Fitting a minibinder to a DUF2624 domain

How does a binder cover a greasy patch that is ringed with charges? That is the problem posed by this site on a DUF2624 domain-containing protein from Bacillaceae, where helices present nonpolar side chains among acids, bases and amides. Covering nonpolar surface is generally favorable, but polar groups that lose their water need new partners.

The target, possibly one domain of the protein: MNEFTKRIMMNKLKELTAKEVLEYSQKFHLTISKTQAQAITNHLKNSKFDPTISEDRVKMFKKLAKITDMETANACQQLFQKLIKEYRIEHYFH

The starting minibinder, 94 residues long: SSLENANLNPEEQERVVDELVRILDGQINALIGQGVRKGSEESLELAEYLREMRRFLQRIRAKFRREGNWKEAIRSLEDVRLMAQDVKKRLDAM

In silico complex, binder last:
């Protein structure tokens, strides 16, 4: 596991803007509204959990679903799966 | 997944979606029981989250029956499976 690559990816996730999320949704053919993109990015910016750890992912997605809905949490996970695959770092997430 | 690319007719698609919802619902219901039996604050919160996942499964099925979007339905169901799997890992570790 490469800690440098993990840190770069985590910094990217925290820096995502709603505009970038919408651009990625078009690229990946996901259905993400502007409101959902704003909720996702605000949550990622304000979260102190490590999204590469399974237990922290549960906390992150559970909290997002509670403050929004399961549709938004599911959209966030679909985006996350696509970004992991694009950066070729999926083996580092458990 | 390879399933979303399967060449199925609408009747076959509906039967597969119905079966996947039934399987996931049963698995998630068992995890709810596990969380309730553990009785900690965290395990009870996870049980509530799992109840939201069951409701979301029903919305996925309803949306598929209304709109017929096979790939969307399969992607959403696979993401619920991954979310439930992470909760299972947390419950098993508690």
């Amino acid at each position: 596991m490469n800690e440098f690559t993990k840190r770069i990816m985590m910094n990217k996730l925290k820096e995502l803007t709603a505009k970038e999320v919408l651009e990625y949704s078009q690229k990946f053919h996901l259905t993400i509204s502007k409101t959902q993109a704003q909720a996702i990015t605000n949550h990622l910016k304000n979260s102190k959990f490590d999204p590469t750890i399974s237990e922290d992912r549960v906390k992150m997605f559970k909290k997002l679903a509670k403050i929004t809905d399961m549709e938004t949490a599911n959209a966030c996970q679909q985006l996350f799966q696509k970004l992991i695959k694009e950066y070729r770092i999926e083996h580092y997430f458990h | 997944s390879s399933l979303e690319n399967a060449n199925l007719n609408p009747e076959e698609q509906e039967r597969v979606v119905d079966e996947l919802v039934r399987i996931l619902d049963g698995q998630i219901n068992a995890l709810i029981g596990q969380g309730v039996r553990k009785g900690s604050e965290e395990s009870l919160e996870l049980a509530e989250y799992l109840r939201e996942m069951r409701r979301f499964l029903q919305r996925i099925r309803a949306k598929f029956r209304r709109e017929g979007n096979w790939k969307e339905a399969i992607r959403s169901l696979e993401d619920v499976r991954l979310m439930a799997q992470d909760v299972k890992k947390r419950l098993d570790a508690m």

All structures and binding effects here are computed, not measured, and may be mistaken.

The binder meets the target with its second and third helices. Each variant is made from the running best and compared with it, beginning with the starting design.

Problem. What happens when F56Y adds a hydroxyl to a ring on the binder's second helix?

Solution. The variant ranks far lower. Binder Phe56 lies against target Met70, Glu71 and Asn74, whereas the tyrosine version has no reliable placement on the target. The hydroxyl may lack room or a hydrogen-bond partner.

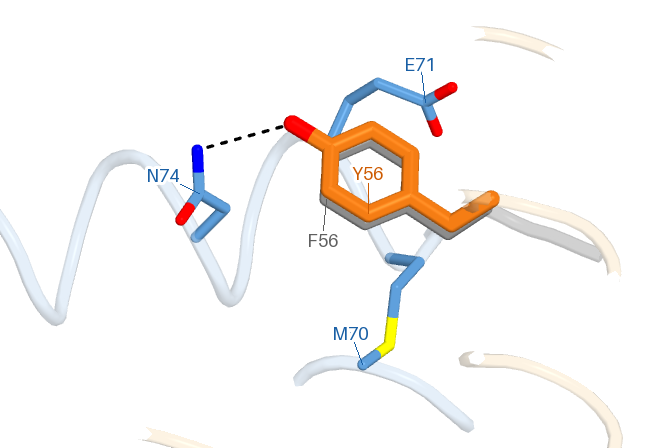
F56Y, with the old side chain in gray, the new one in orange, and target Met70, Glu71 and Asn74 in blue. Dashes in these pictures mark polar contacts in a single prediction; some don't hold up in repeat predictions, and the text doesn't count them.

Problem. How does D86A fare, trimming an aspartate on the third helix?

Solution. It is predicted to bind much more weakly. Binder Asp86 hydrogen-bonds to target Ser54 and forms a salt bridge with target Arg57. Alanine can do neither, which plausibly explains why the modelled complex becomes uncertain.

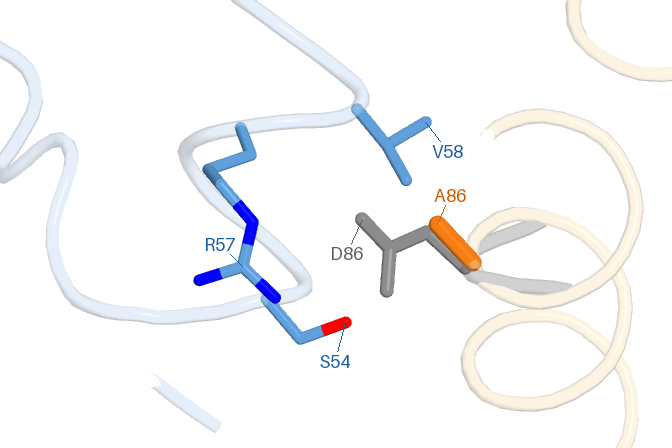
D86A, overlaid on the earlier pose, with target Ser54, Arg57 and Val58.

Problem. What does Y49F do by removing a hydroxyl from the second helix?

Solution. This mutation comes out far behind in the prediction. Binder Tyr49 rests against target Phe61, Lys62 and Met70, and phenylalanine yields no dependable arrangement despite keeping the ring. The hydroxyl has no identified hydrogen bond to the target, so the contacts leave the loss unexplained.

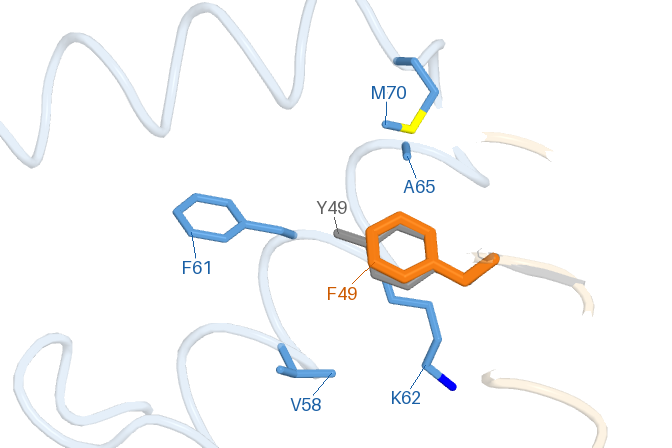
Y49F beside target Phe61, Lys62 and Met70.

Problem. Where does E45Y rank, with an aromatic ring replacing a second-helix acid?

Solution. Far lower than the running best. Binder Glu45 forms a salt bridge with target Lys62, while the variant cannot be placed with confidence. A neutral ring is probably a poor substitute for that charge pairing.

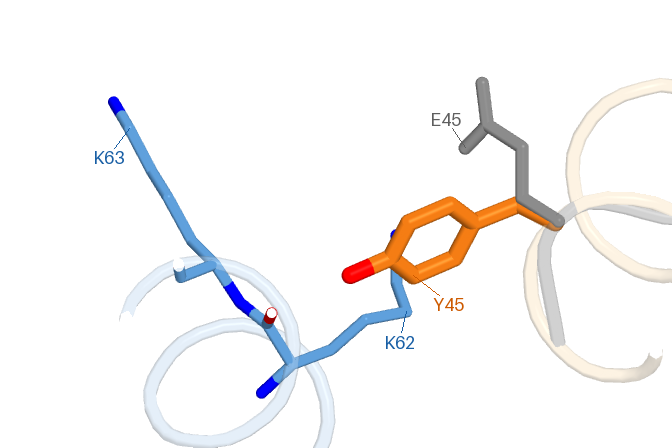
E45Y, superimposed on the earlier pose, near target Lys62 and Lys63.

Problem. What follows from V87M, which lengthens a nonpolar side chain on the third helix?

Solution. Predicted binding is much weaker. Binder Val87 meets target Val58, but with methionine the docking is unresolved. A compact, branched side chain may fit where a long, flexible one does not.

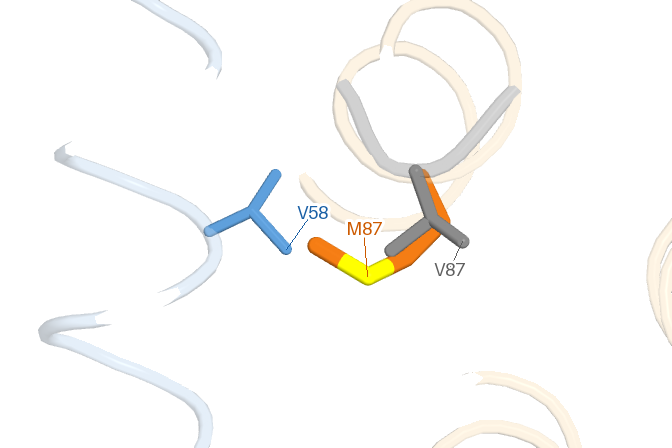
V87M, laid onto the earlier pose, with target Val58.

Problem. How does F56M compare, exchanging the second-helix ring for a flexible chain?

Solution. It falls far behind in the prediction. No trustworthy interface replaces the ring's contacts with target Met70, Glu71 and Asn74. Taken with the tyrosine result, this suggests that the particular shape of phenylalanine matters as well as its greasiness.

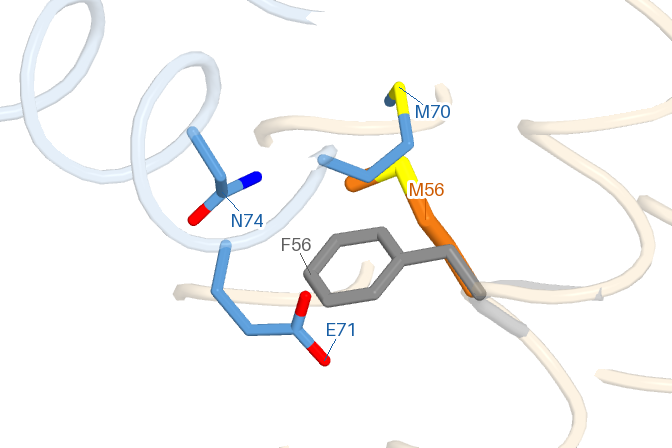
F56M, overlaid on the earlier pose, with target Met70, Glu71 and Asn74.

Problem. What is the effect of M83L, a swap between similarly sized residues on the third helix?

Solution. The design ranks much lower. Binder Met83 nestles against target Phe61, Met70 and Ala73, and leucine leaves the binding geometry in doubt. An unbranched chain may follow this nonpolar surface more easily than a forked one.

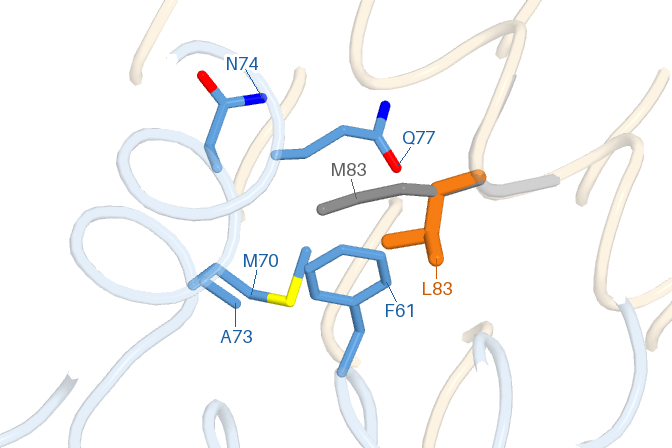
M83L, set on the earlier pose, with target Phe61, Met70 and Ala73.

Problem. What if V80F puts a large ring on the third helix?

Solution. The variant is expected to bind far more weakly. Binder Val80 only grazes target Asn74, and phenylalanine produces no credible complex. The ring may crowd its surroundings, since a light contact need not mean spare room.

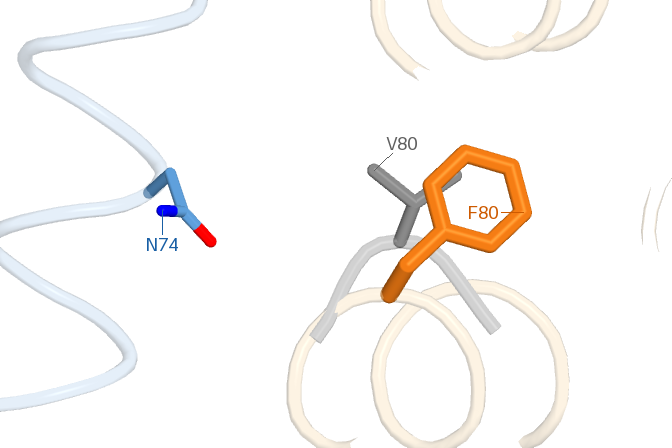
V80F beside target Asn74.

Problem. How does F56R do, bringing a positive charge to the second helix?

Solution. Arginine ranks far lower. It might in principle pair with target Glu71, but no reliable arrangement supports this. As with tyrosine and methionine, the likely cost is losing phenylalanine's fit against target Met70 and its neighbors.

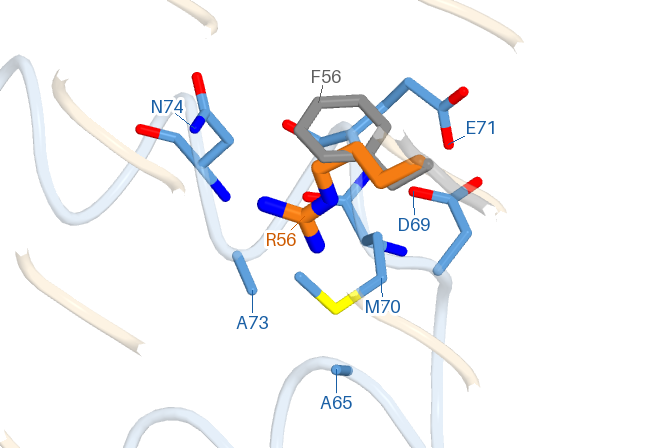
F56R, superimposed on the earlier pose, with target Met70, Glu71 and Asn74.

Problem. What comes of R59L, which makes a charged second-helix position nonpolar?

Solution. The prediction puts it far behind. Binder Arg59 forms a salt bridge with target Glu71, and with leucine the binder's position becomes uncertain. Leaving that acid without its partner is a reasonable explanation.

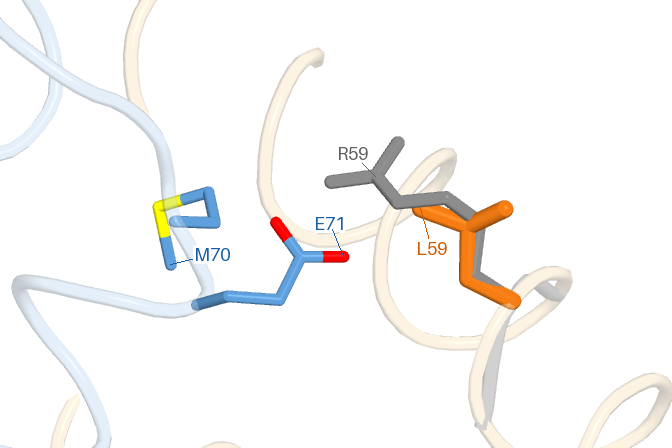
R59L, laid onto the earlier pose, near target Met70 and Glu71.

Problem. Where does M83F stand, with an aromatic ring in place of the third-helix methionine?

Solution. It is predicted to bind much more weakly. Methionine's contacts with target Phe61, Met70 and Ala73 give way to an ill-defined complex. Like leucine, phenylalanine is nonpolar but perhaps cannot adopt the shape required.

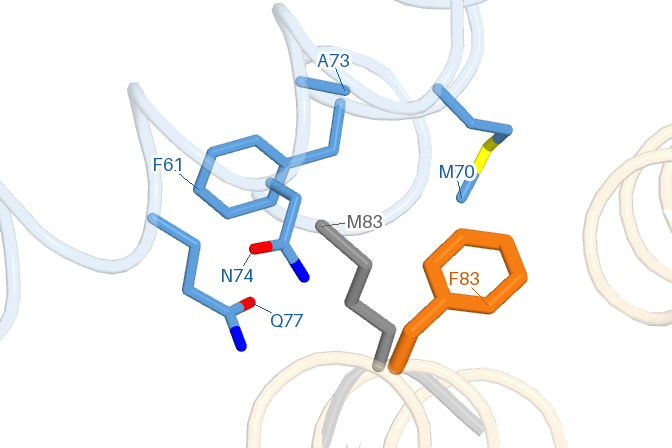
M83F, overlaid on the earlier pose, with target Phe61, Met70 and Ala73.

Problem. What happens when Y49K trades a second-helix ring for a positive charge?

Solution. This variant ranks far lower. Tyrosine covers target Phe61, Lys62 and Met70, whereas lysine gives no dependable docking. Repulsion from target Lys62 could contribute, although the phenylalanine result shows that a large loss here needs no added charge.

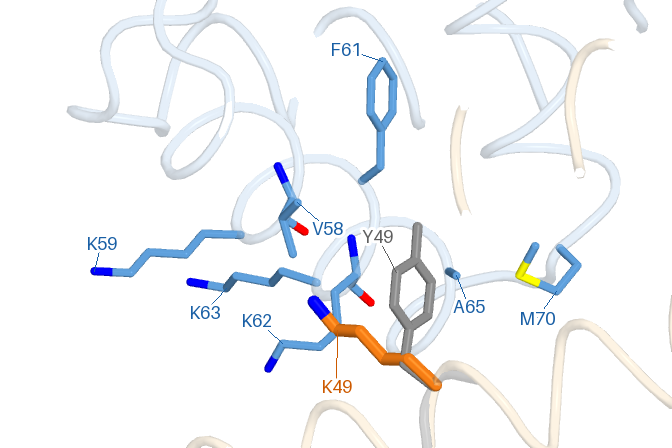
Y49K, set on the earlier pose, with target Phe61, Lys62 and Met70.

Problem. How does M83Y fare, placing a hydroxyl-bearing ring on the third helix?

Solution. It comes out far behind in the prediction. Methionine reaches target Phe61, Met70 and Ala73, while tyrosine's partners cannot be assigned reliably. Poor shape matching would account for leucine, phenylalanine and tyrosine alike.

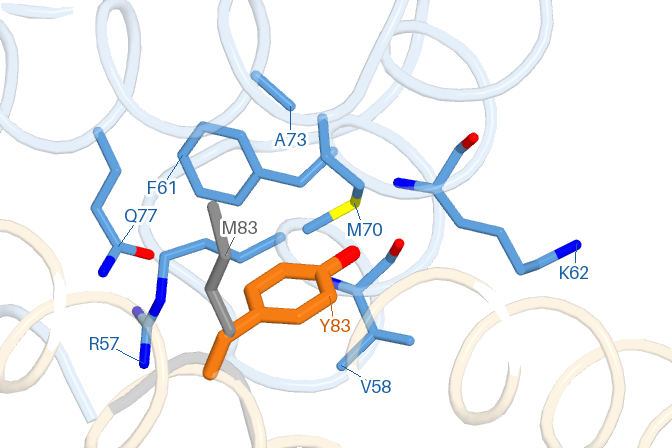
M83Y, superimposed on the earlier pose, with target Phe61, Met70 and Ala73.

Problem. What does D86N do, turning a third-helix acid into its amide?

Solution. Computed binding is far weaker. The links from binder Asp86 to target Ser54 and Arg57 give way to an unsettled interface. Asparagine can make hydrogen bonds but, like alanine, no salt bridge, which points to the charge as the important feature.

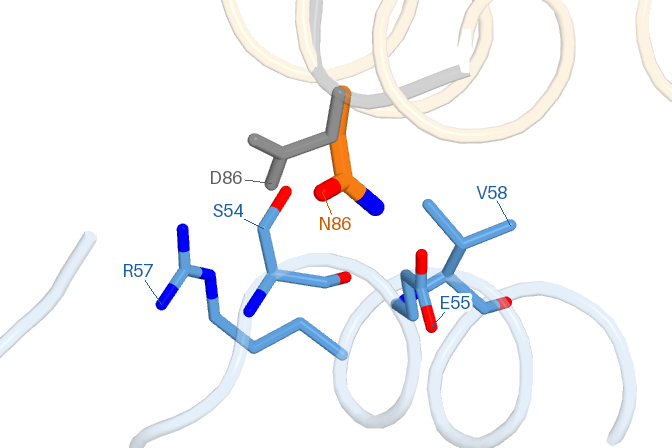
D86N, laid onto the earlier pose, with target Ser54 and Arg57.

Problem. How does Y49M compare, with a flexible nonpolar chain replacing the second-helix tyrosine?

Solution. Methionine ranks much lower, and the starting design remains the running best. No clear placement replaces tyrosine's contacts with target Phe61, Lys62 and Met70. Considering phenylalanine and lysine too, the whole tyrosine side chain seems to matter.

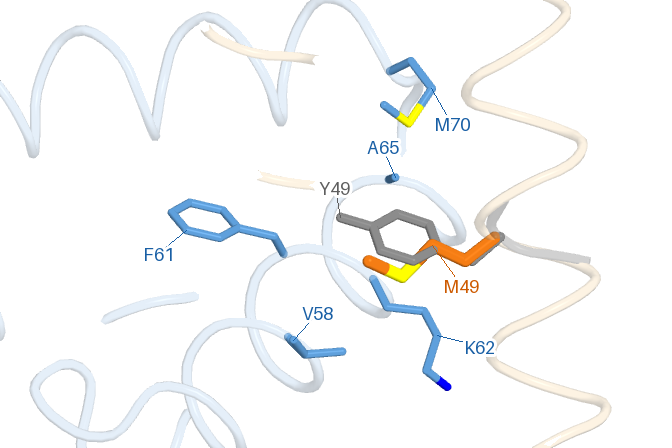
Y49M, overlaid on the earlier pose, with target Phe61, Lys62 and Met70.

Problem. What follows when R90V replaces a long, charged third-helix residue with a short, nonpolar one?

Solution. The variant is predicted to bind far more tightly and becomes the running best. Binder Arg90 lies against target Glu55 and forms a salt bridge with it. Valine gives up the bridge, still touches Glu55 and gains contact with target Val58.

Because binder Val87 also meets target Val58, the new valine probably extends a small hydrophobic cluster. That could outweigh a salt bridge that must compete with water and restrain a flexible arginine.

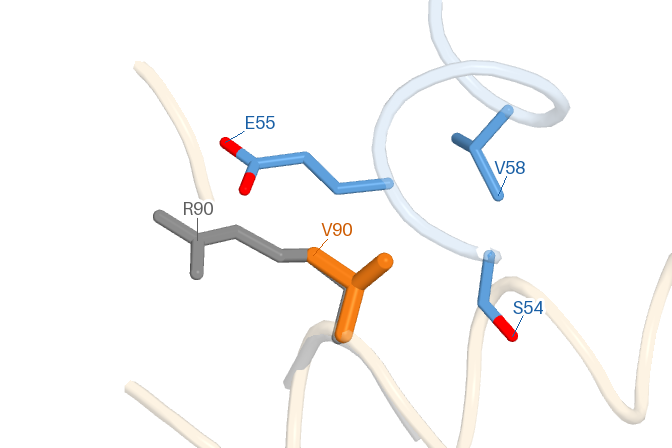
R90V beside target Ser54, Glu55 and Val58.

Problem. With R90V carried forward, what does K89R do by exchanging one third-helix base for another?

Solution. The ranking is essentially unchanged, and the mutation is not kept. Lysine and arginine both touch target Ser54 and both hold a positive charge near target Arg57. Any repulsion presumably persists.

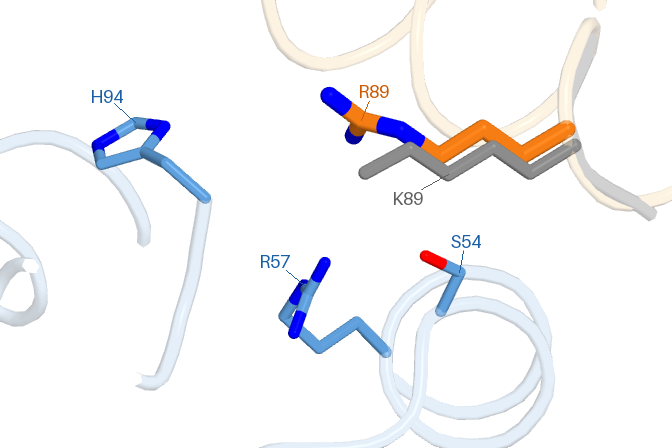
K89R with target Ser54, Arg57 and His94.

Problem. What happens when D79A shortens a third-helix acid in the R90V design?

Solution. It comes out ahead in the prediction and is kept. In the R90V design, binder Asp79 contacts target Asn74, Gln77 and Gln78, with a backbone hydrogen bond to Gln77. Alanine retains only the packing against Gln77. Elsewhere, binder Arg75 gains contact with target Gln78, and binder Asp86 loses its hydrogen bond to target Ser54.

A carboxylate among neutral amides may pay more for shedding water than it recovers, and alanine would avoid that cost. The shifted contacts could also contribute.

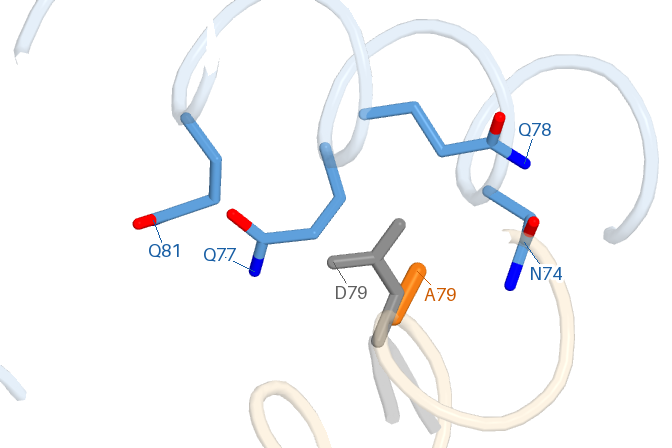
D79A with target Asn74, Gln77, Gln78 and Gln81.

The best design overall carries R90V/D79A and ranks far higher than the start, with a confidently predicted interface.

Its sequence: SSLENANLNPEEQERVVDELVRILDGQINALIGQGVRKGSEESLELAEYLREMRRFLQRIRAKFRREGNWKEAIRSLEAVRLMAQDVKKVLDAM

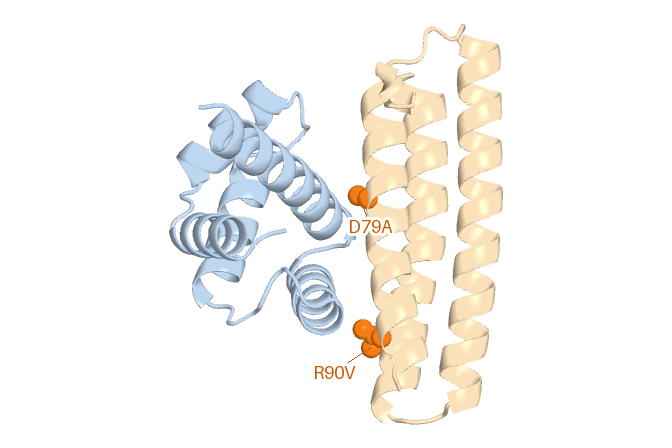
The whole final complex, with the target in pale blue, the binder in pale orange and the R90V/D79A side chains as orange spheres.

What, then, does this target want from a binder? The predictions favor a closely fitted, largely nonpolar center. In the final model, binder Tyr49 and Phe56 both meet target Met70, while binder Met83 rests against target Ala73 and Gln77. Every replacement tried at these binder positions ranks far lower, even the conservative ones. Compact nonpolar residues are favored nearby, with binder Val87 and Val90 against target Val58 and binder Ala79 against target Gln77.

Around that center, the predictions favor particular charge pairs: binder Glu45 with target Lys62, binder Arg59 with target Glu71, and binder Asp86 with target Arg57. For Asp86 the charge appears more important than the hydrogen bond to target Ser54, which the best design lacks.

The predictions argue against neutralizing those pairs, placing phenylalanine at binder position 80 or lengthening position 87 to methionine. They also disfavor arginine at binder position 90 and aspartate at 79, where small nonpolar side chains rank higher despite giving up a polar interaction.